Reading an antibody interface, substitution by substitution

The starting design is an antibody Fv whose heavy and light chain loops sit against a DUF2158 domain-containing protein from Gammaproteobacteria. All structures and binding effects described here are inferred by computation, and none is an experimental observation.

Target: MHIESIYIGLPVYHKDSASCMTMTVRQVLPTGHVVCAWIEHDGREIEKAFWPNELEPGALKFGGSIIG

Starting design: VH: QVQLVESGGGVVRPGRSLRLSCAASGFISSGNWMNWVRQAPGKGLEWVAYIYLLGNLEYYRDSVKGRFTISRDDSKNTLYLQMNSLRTEDTAVYYCARNENIEDDDINPIYTMDVWGLGTTVTVSS VL: DIVMTQSPLSLSVTPGEPASISCRSSQSLLLSSGDNLLDWYLQKPGHSPQLLIYLASNRLSGVPDRFSGSGSGTEYTLKISRVEAEDVGVYYCMQDLSMPYTFGQGTKLEIK

Co-folded model of the target and the binder:
């Protein structure tokens, strides 16, 4: 994604993710890193930083038919 | 090319206010970060605040929080720092600085403070 | 706040000789992406700061290749392979991992 399309609260997923797990944007760092968070099925919250080009909007990948 | 010019510095007594301006020439996108960094006489650099222009998100160091407000006027490509309740320890040269993508390709943009203004001097003394 | 500690605070170097500046952080600057969020700046006398190195080891375009950055986690080094007269000034490391962003105290480089 372009950095200009990314904001706190945006649902995203990692473009190479087989599970298409949706994450939420928590922070955009001044370097351009995007800190994303998600909840594991055991209730733990996980955070990881990504570059914008590793991410896609969460609404673009649902069940084979995506209207973006 | 991008140039930043600060203005609005001066000599004031404690408790007074000043508004600094940072005028940009060249291109500044709404996705950029703009910073204020200060340097007291004979001292090192101290980050003060930044604004994320896309989301209008602001962050301040604790010693200025509640007294300083960063704002912008996109029609004039100008960033402001409103400084209220000034203290002697706020005496410094104030720089504005811009984060910009510094990579030669678009695959992994990396933003750093690569453009700095010349600074404007604020002196707070009785 | 992340405390950044530079050493030495002052360095006097014969032209053509190497220089080395250390920066230590009070906590790791390694982001979960694998990047180290540490930058190096030079402030020449009478000038604004200028960026030299970003993400610990990457030279900004136009910075001479005699400058190199290294390190990870809590310890970082800036090296100048052959100091030139134009390298005189104060060198700062800065972390941008967490707010407030913080600089080291600075290292003044002088020519003998």
């Amino acid at each position: 994604m372009h950095i200009e399309s990314i904001y706190i609260g945006l649902p995203v997923y990692h473009k190479d993710s087989a599970s298409c797990m949706t994450m939420t944007v928590r922070q955009v760092l001044p370097t351009g890193h995007v800190v994303c968070a998600w909840i594991e099925h055991d209730g733990r919250e996980i955070e990881k930083a990504f570059w914008p080009n590793e991410l896609e909007p969460g609404a673009l990948k649902f069940g084979g038919s995506i209207i973006g | 090319q991008v140039q930043l010019v600060e203005s609005g510095g001066g000599v004031v007594r404690p408790g007074r206010s000043l508004r600094l301006s940072c005028a940009a020439s060249g291109f500044i996108s709404s996705g950029n970060w703009m910073n204020w960094v200060r340097q007291a006489p004979g001292k090192g650099l101290e980050w003060v605040a930044y604004i994320y222009l896309l989301g209008n998100l602001e962050y301040y160091r604790d010693s200025v929080k509640g007294r300083f407000t960063i704002s912008r006027d996109d029609s004039k490509n100008t960033l402001y720092l409103q400084m209220n309740s000034l203290r002697t320890e706020d005496t410094a040269v104030y720089y504005c600085a811009r984060n910009e993508n510094i990579e030669d390709d678009d695959i992994n943009p990396i933003y750093t403070m690569d453009v700095w203004g010349l600074g404007t001097t604020v002196t707070v003394s009785s | 706040d992340i405390v950044m500690t530079q050493s030495p605070l002052s360095l006097s170097v014969t032209p053509g000789e190497p220089a080395s500046i250390s920066c230590r952080s009070s906590q790791s600057l390694l982001l979960s992406s694998g990047d180290n969020l540490l930058d190096w700046y030079l402030q020449k006398p009478g000038h604004s700061p200028q960026l030299l190195i970003y993400l610990a080891s990457n030279r900004l375009s136009g910075v001479p290749d005699r400058f190199s950055g290294s390190g990870s986690g809590t310890e970082y080094t800036l090296k100048i392979s052959r100091v030139e007269a134009e390298d005189v000034g104060v060198y700062y490391c800065m972390q941008d991992l967490s707010m407030p962003y913080t600089f080291g105290q600075g290292t003044k480089l002088e020519i003998k």

Numbering runs sequentially along each chain. Heavy Trp33, heavy Tyr50 and light Tyr101 gather around target Pro30, while heavy Tyr111 meets the neighbouring Thr31. Light CDR1 lies against target His33, Lys48 and Ala49, and heavy Ile110 and light Leu55 touch target Trp51. Each candidate is built from and compared with the best design so far, called the reference.

Problem: What does heavy Asn99Phe, in CDR3, do to the starting design?

Solution: It ranks far worse. The asparagine hydrogen-bonds to the backbone of target Pro30, which a phenylalanine side chain cannot do. That loss may contribute, but the candidate has no reliable pose to confirm it.

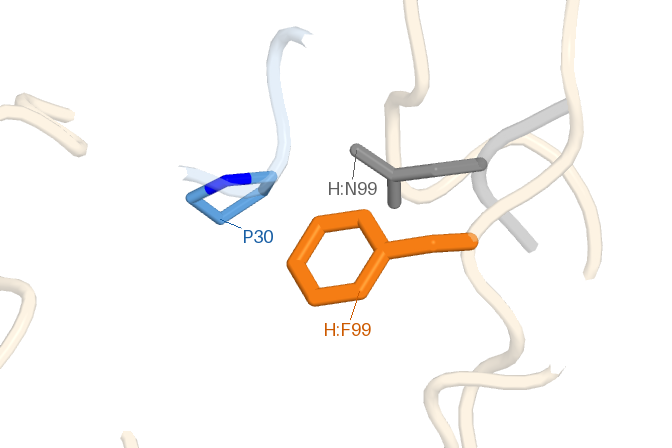
Heavy Asn99Phe beside target Pro30, with the old side chain gray, the new one orange and the target blue. The close-ups each come from a single predicted structure, whose polar contacts are dashed; some don't hold up in repeat predictions, and the text doesn't count them.

Problem: How do heavy Leu57Trp in CDR2 and light Ser33Val in CDR1 fare together?

Solution: Predicted affinity is lower. The leucine rests against target Ile8, and the serine hydrogen-bonds to target His33 while touching Ala49. Tryptophan adds bulk and valine removes a hydroxyl, but the new placement is uncertain and either could be responsible.

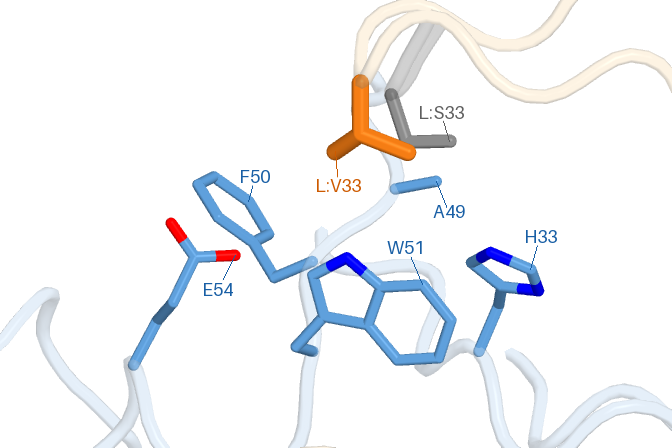
Light Ser33Val with target His33, Ala49 and Trp51.

Problem: What follows from light Leu37Thr in CDR1?

Solution: The predicted effect is negative. The leucine only grazes target Leu29, Thr31 and His33, and threonine's contacts cannot be assigned. A shorter, more polar side chain may fill this corner less well.

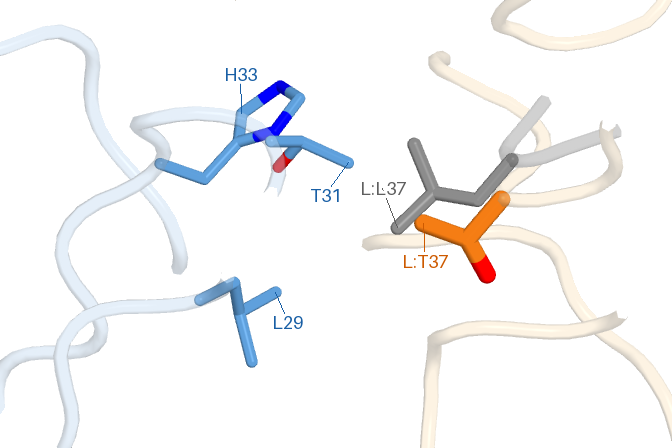
Light Leu37Thr near target Leu29, Thr31 and His33.

Problem: Where does light Ser32Leu, in the same loop, rank?

Solution: It is far inferior by the score. The serine lies against target Lys48 and hydrogen-bonds to the backbone of Ala49. No dependable pose emerges with leucine, which suggests that this target strand suits a small, polar partner.

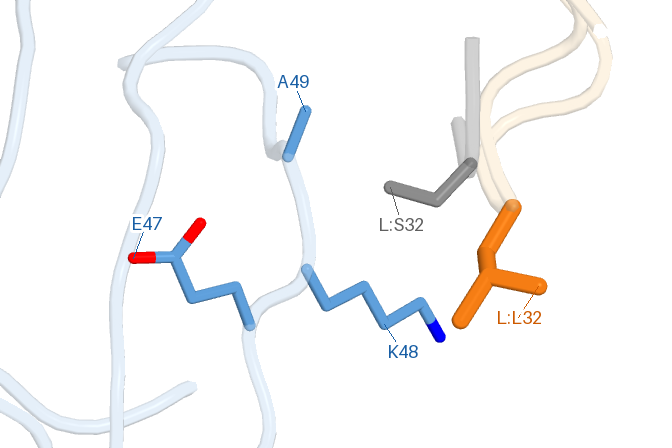
Light Ser32Leu alongside target Glu47, Lys48 and Ala49.

Problem: What happens when heavy Leu57Tyr is paired with heavy Asn99Glu?

Solution: The candidate is expected to be a much weaker binder. A larger ring replaces the leucine beside target Ile8, and a charged group replaces the amide bonded to the backbone of target Pro30. Burying a charge can be costly, but the pose is unsettled and the effects cannot be separated.

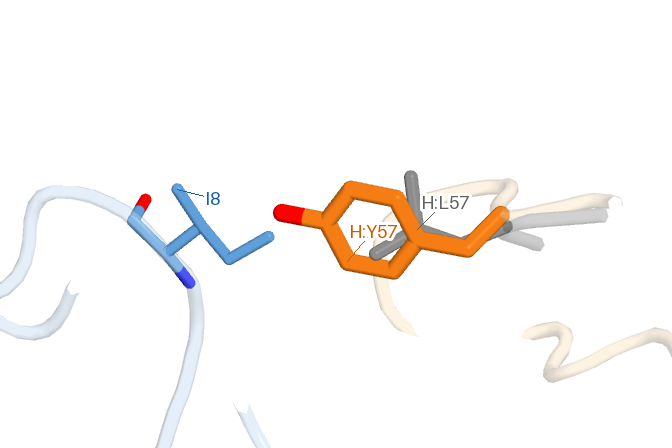
Heavy Leu57Tyr near target Ile8, with the candidate laid onto the reference pose.

Problem: How does heavy Asn99Tyr compare with the reference?

Solution: It ranks better and becomes the new reference. Tyrosine trades the hydrogen bond to target Pro30 for packing against it, a common pairing of aromatic ring and proline. Elsewhere, heavy Tyr50 loses touch with that proline, and heavy Ile107 loses its backbone hydrogen bond to target Asn53. Since phenylalanine fares so poorly here, the hydroxyl probably matters, although the contacts do not reveal why.

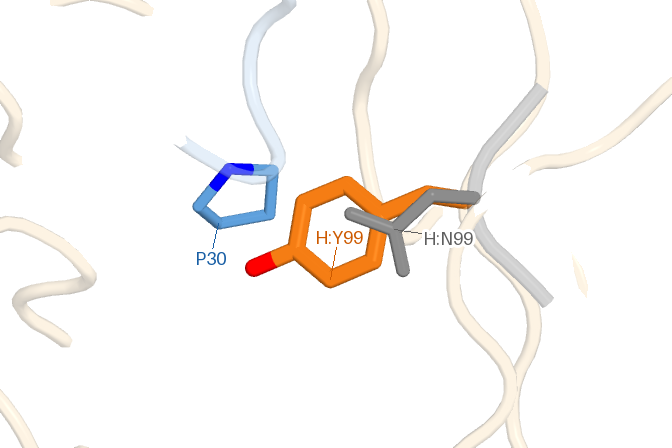
Heavy Asn99Tyr beside target Pro30.

Problem: What comes of combining heavy Tyr99Phe with light Asp96His, one in each CDR3?

Solution: Predicted affinity is much lower. In the reference, the tyrosine presses on target Pro30 and the aspartate skims target Pro30 and Thr31. The candidate cannot be placed with confidence. This echoes the earlier phenylalanine result, though histidine may share the blame.

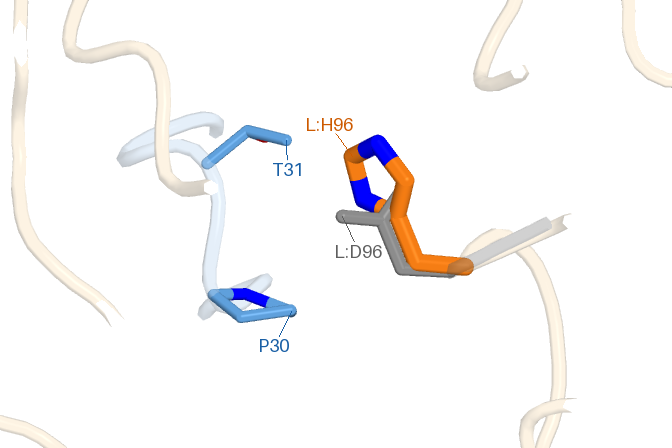
Light Asp96His near target Pro30 and Thr31, with the candidate laid onto the reference pose.

Problem: What is the effect of light Leu97Trp in CDR3?

Solution: The candidate ranks worse. Leucine just reaches target Leu29, whereas tryptophan makes no lasting contact with the target. The larger ring apparently adds bulk without adding useful packing.

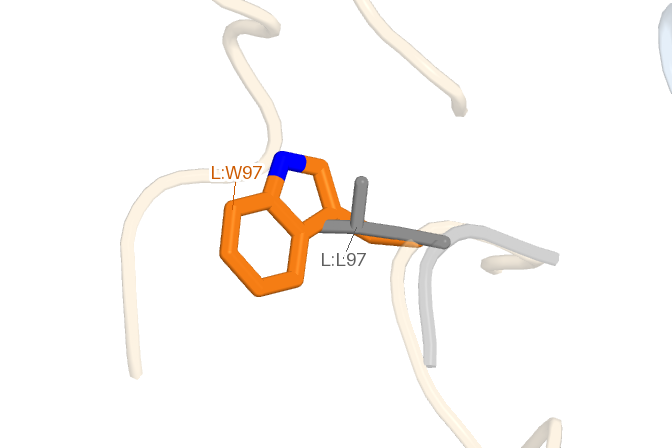
Light Leu97Trp, with no target residue close enough to be drawn.

Problem: How do heavy Pro109Thr in CDR3 and light Leu55Tyr in CDR2 perform as a pair?

Solution: The predicted effect is strongly negative. The proline brushes target Thr31, Trp51 and Pro52, and the leucine sits against target Trp51. Tyrosine might crowd that ring, or threonine might alter the heavy loop, but there is no trustworthy pose to decide between them.

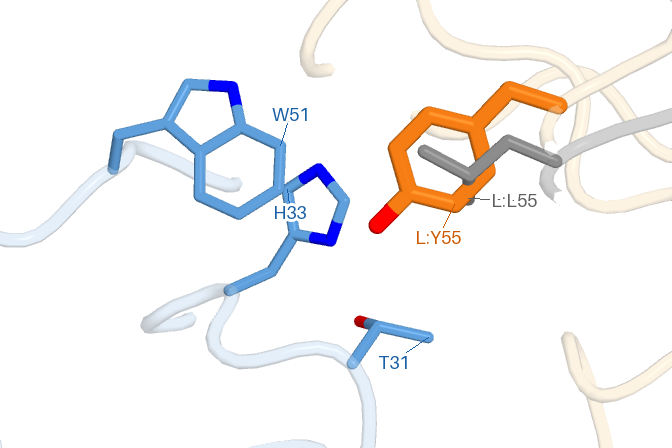
Light Leu55Tyr with target Thr31, His33 and Trp51.

Problem: What do heavy Gly31Thr and light Ser33Asn, one in each CDR1, do together?

Solution: Predicted affinity is higher, and both substitutions enter the reference. Glycine has no stable target contact, while threonine lies against Ile3 and Glu4 in a target helix. The asparagine keeps serine's contact with target Ala49 but gives up its hydrogen bond to His33. The added packing is a plausible explanation, yet neither substitution is tested alone.

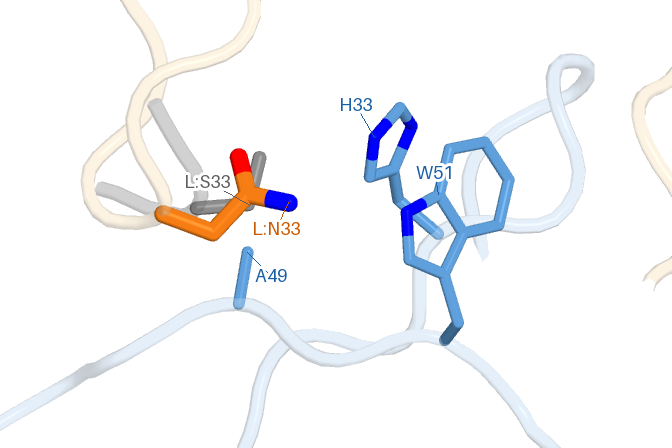
Light Ser33Asn with target His33, Ala49 and Trp51.

Problem: Where do heavy Pro109Tyr and the CDR1 substitution light Asp35Tyr leave the design?

Solution: It ranks far worse, and its pose changes. The aspartate's hydrogen bond and packing with target His33 give way to a tyrosine contact with target Phe62. Heavy Tyr109 leaves the proline's surroundings to lie against target His41, Gly63 and Gly64, hydrogen-bonding to His41 and Gly63. These new contacts apparently do not make up for the original arrangement.

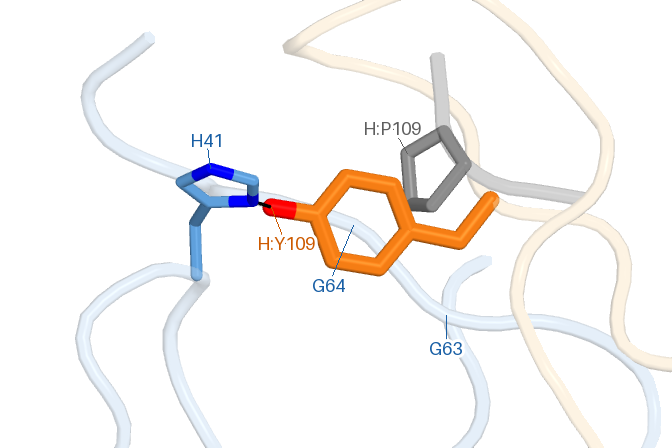
Heavy Pro109Tyr with target His41, Gly63 and Gly64, with the reference binder laid onto the new pose.

Problem: What does light Asp96His do on its own?

Solution: It is inferior by the score. Histidine settles against target Thr31, where aspartate only skims Pro30 and Thr31, so the contacts do not explain the decline. The lost negative charge or the added bulk may matter.

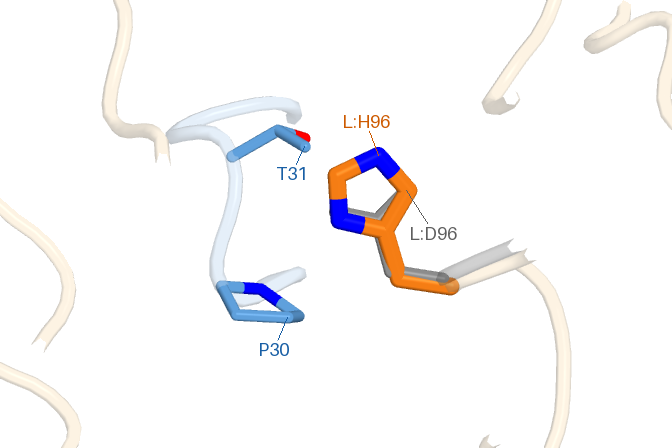
Light Asp96His beside target Pro30 and Thr31.

Problem: How does the design respond to heavy Tyr111Ile in CDR3?

Solution: A much weaker binder is expected. The tyrosine spans target Ile3, Thr31 and Gly32, and its backbone hydrogen-bonds to that of Thr31. Isoleucine yields no convincing pose. It retains the backbone groups, so the ring presumably supplies packing that helps hold them in position.

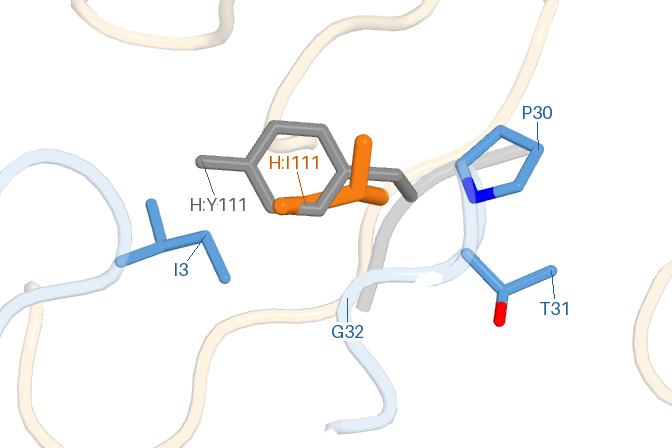
Heavy Tyr111Ile with target Ile3, Pro30, Thr31 and Gly32.

Problem: What results from light Leu31Trp in CDR1?

Solution: Predicted affinity is far lower. Leucine fits against Leu29, His33 and Ala49 on the target's strands. Tryptophan is also hydrophobic but may be too large for this spot, an inference that the uncertain pose leaves open.

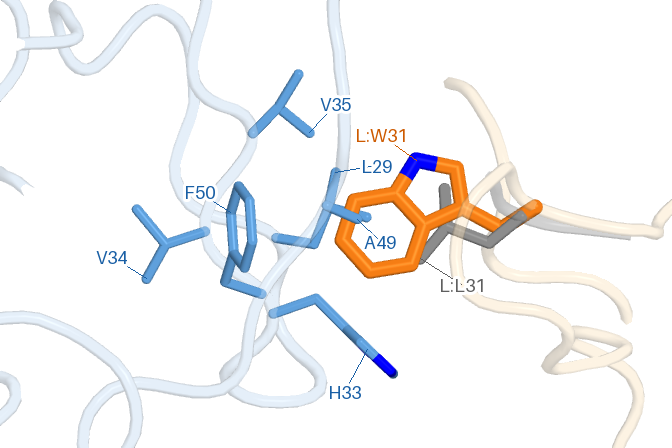
Light Leu31Trp near target Leu29, His33 and Ala49, with the candidate laid onto the reference pose.

Problem: How does heavy Pro109Gln fare?

Solution: It is superior by the score and joins the reference. Where proline makes only glancing contact, glutamine hydrogen-bonds to the backbone of target Met1 and Ile3 and rests against Pro52. Heavy Asn108 swaps its hydrogen bond to target Asn53 for packing against Trp51, and heavy Tyr111 loses contact with target Gly32. An amide on a flexible arm seems well suited to reach the target's N-terminal backbone.

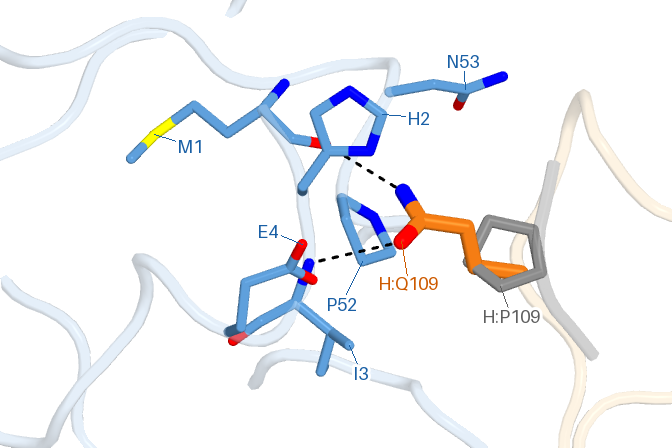
Heavy Pro109Gln with target Met1, Ile3 and Pro52.

Problem: What is the consequence of light Leu55Gly?

Solution: The predicted effect is negative. Glycine has no side chain to replace leucine's packing against target Trp51. Heavy Asn108 also loses that tryptophan, and light Leu37 loses target Thr31. Heavy Gln109 gains contact with target His2, which seemingly does not compensate.

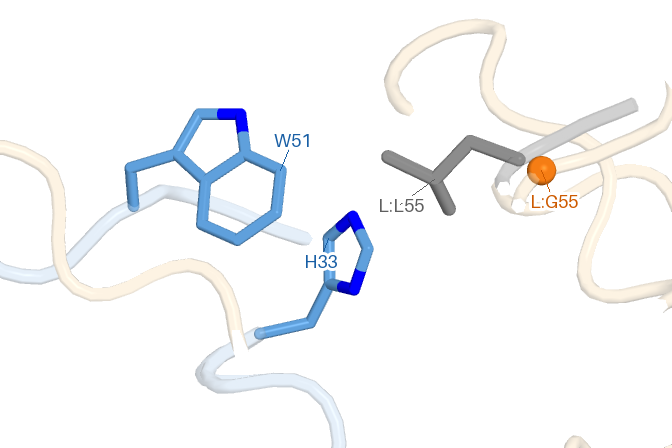
Light Leu55Gly near target His33 and Trp51.

The best design of the series carries heavy Gly31Thr, Asn99Tyr and Pro109Gln, together with light Ser33Asn. It ranks far better than the start, and its interface is predicted with moderate confidence.

Final design: VH: QVQLVESGGGVVRPGRSLRLSCAASGFISSTNWMNWVRQAPGKGLEWVAYIYLLGNLEYYRDSVKGRFTISRDDSKNTLYLQMNSLRTEDTAVYYCARYENIEDDDINQIYTMDVWGLGTTVTVSS VL: DIVMTQSPLSLSVTPGEPASISCRSSQSLLLSNGDNLLDWYLQKPGHSPQLLIYLASNRLSGVPDRFSGSGSGTEYTLKISRVEAEDVGVYYCMQDLSMPYTFGQGTKLEIK

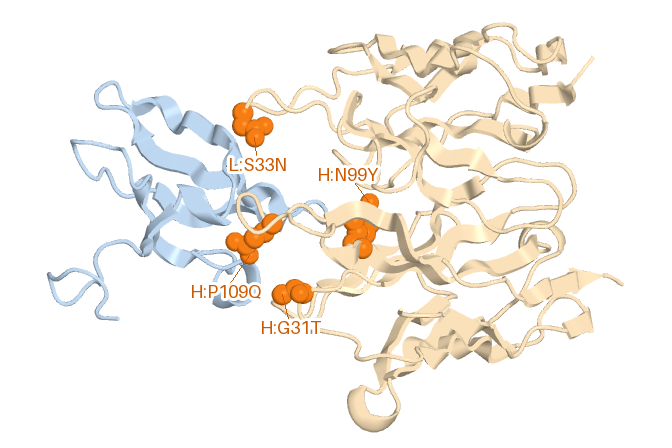
The final complex, with the target pale blue, the binder pale orange and the side chains that differ from the start as orange spheres.

The predictions favor a binder that surrounds the target's Pro30 and Thr31 loop with aromatic rings: heavy Trp33, Tyr99 and Tyr111, and light Tyr101. Toward the target's N-terminus, they favor glutamine at heavy 109 for backbone hydrogen bonds. Heavy Thr31 adds packing nearby, though it is supported only in combination with light Asn33. Along the target's strands and at Trp51, they favor medium-sized hydrophobic side chains, namely light Leu31, Leu37 and Leu55, beside the small hydrogen-bonding light Ser32 and Asp35.

The same predictions argue against phenylalanine at heavy 99, isoleucine at heavy 111, the bulkier residues tried at light 31, 32, 96 and 97, and the smaller ones tried at light 37 and 55. Large rings at heavy 57 and 109 and at light 35 and 55 also warrant caution, although each is tested only alongside another substitution.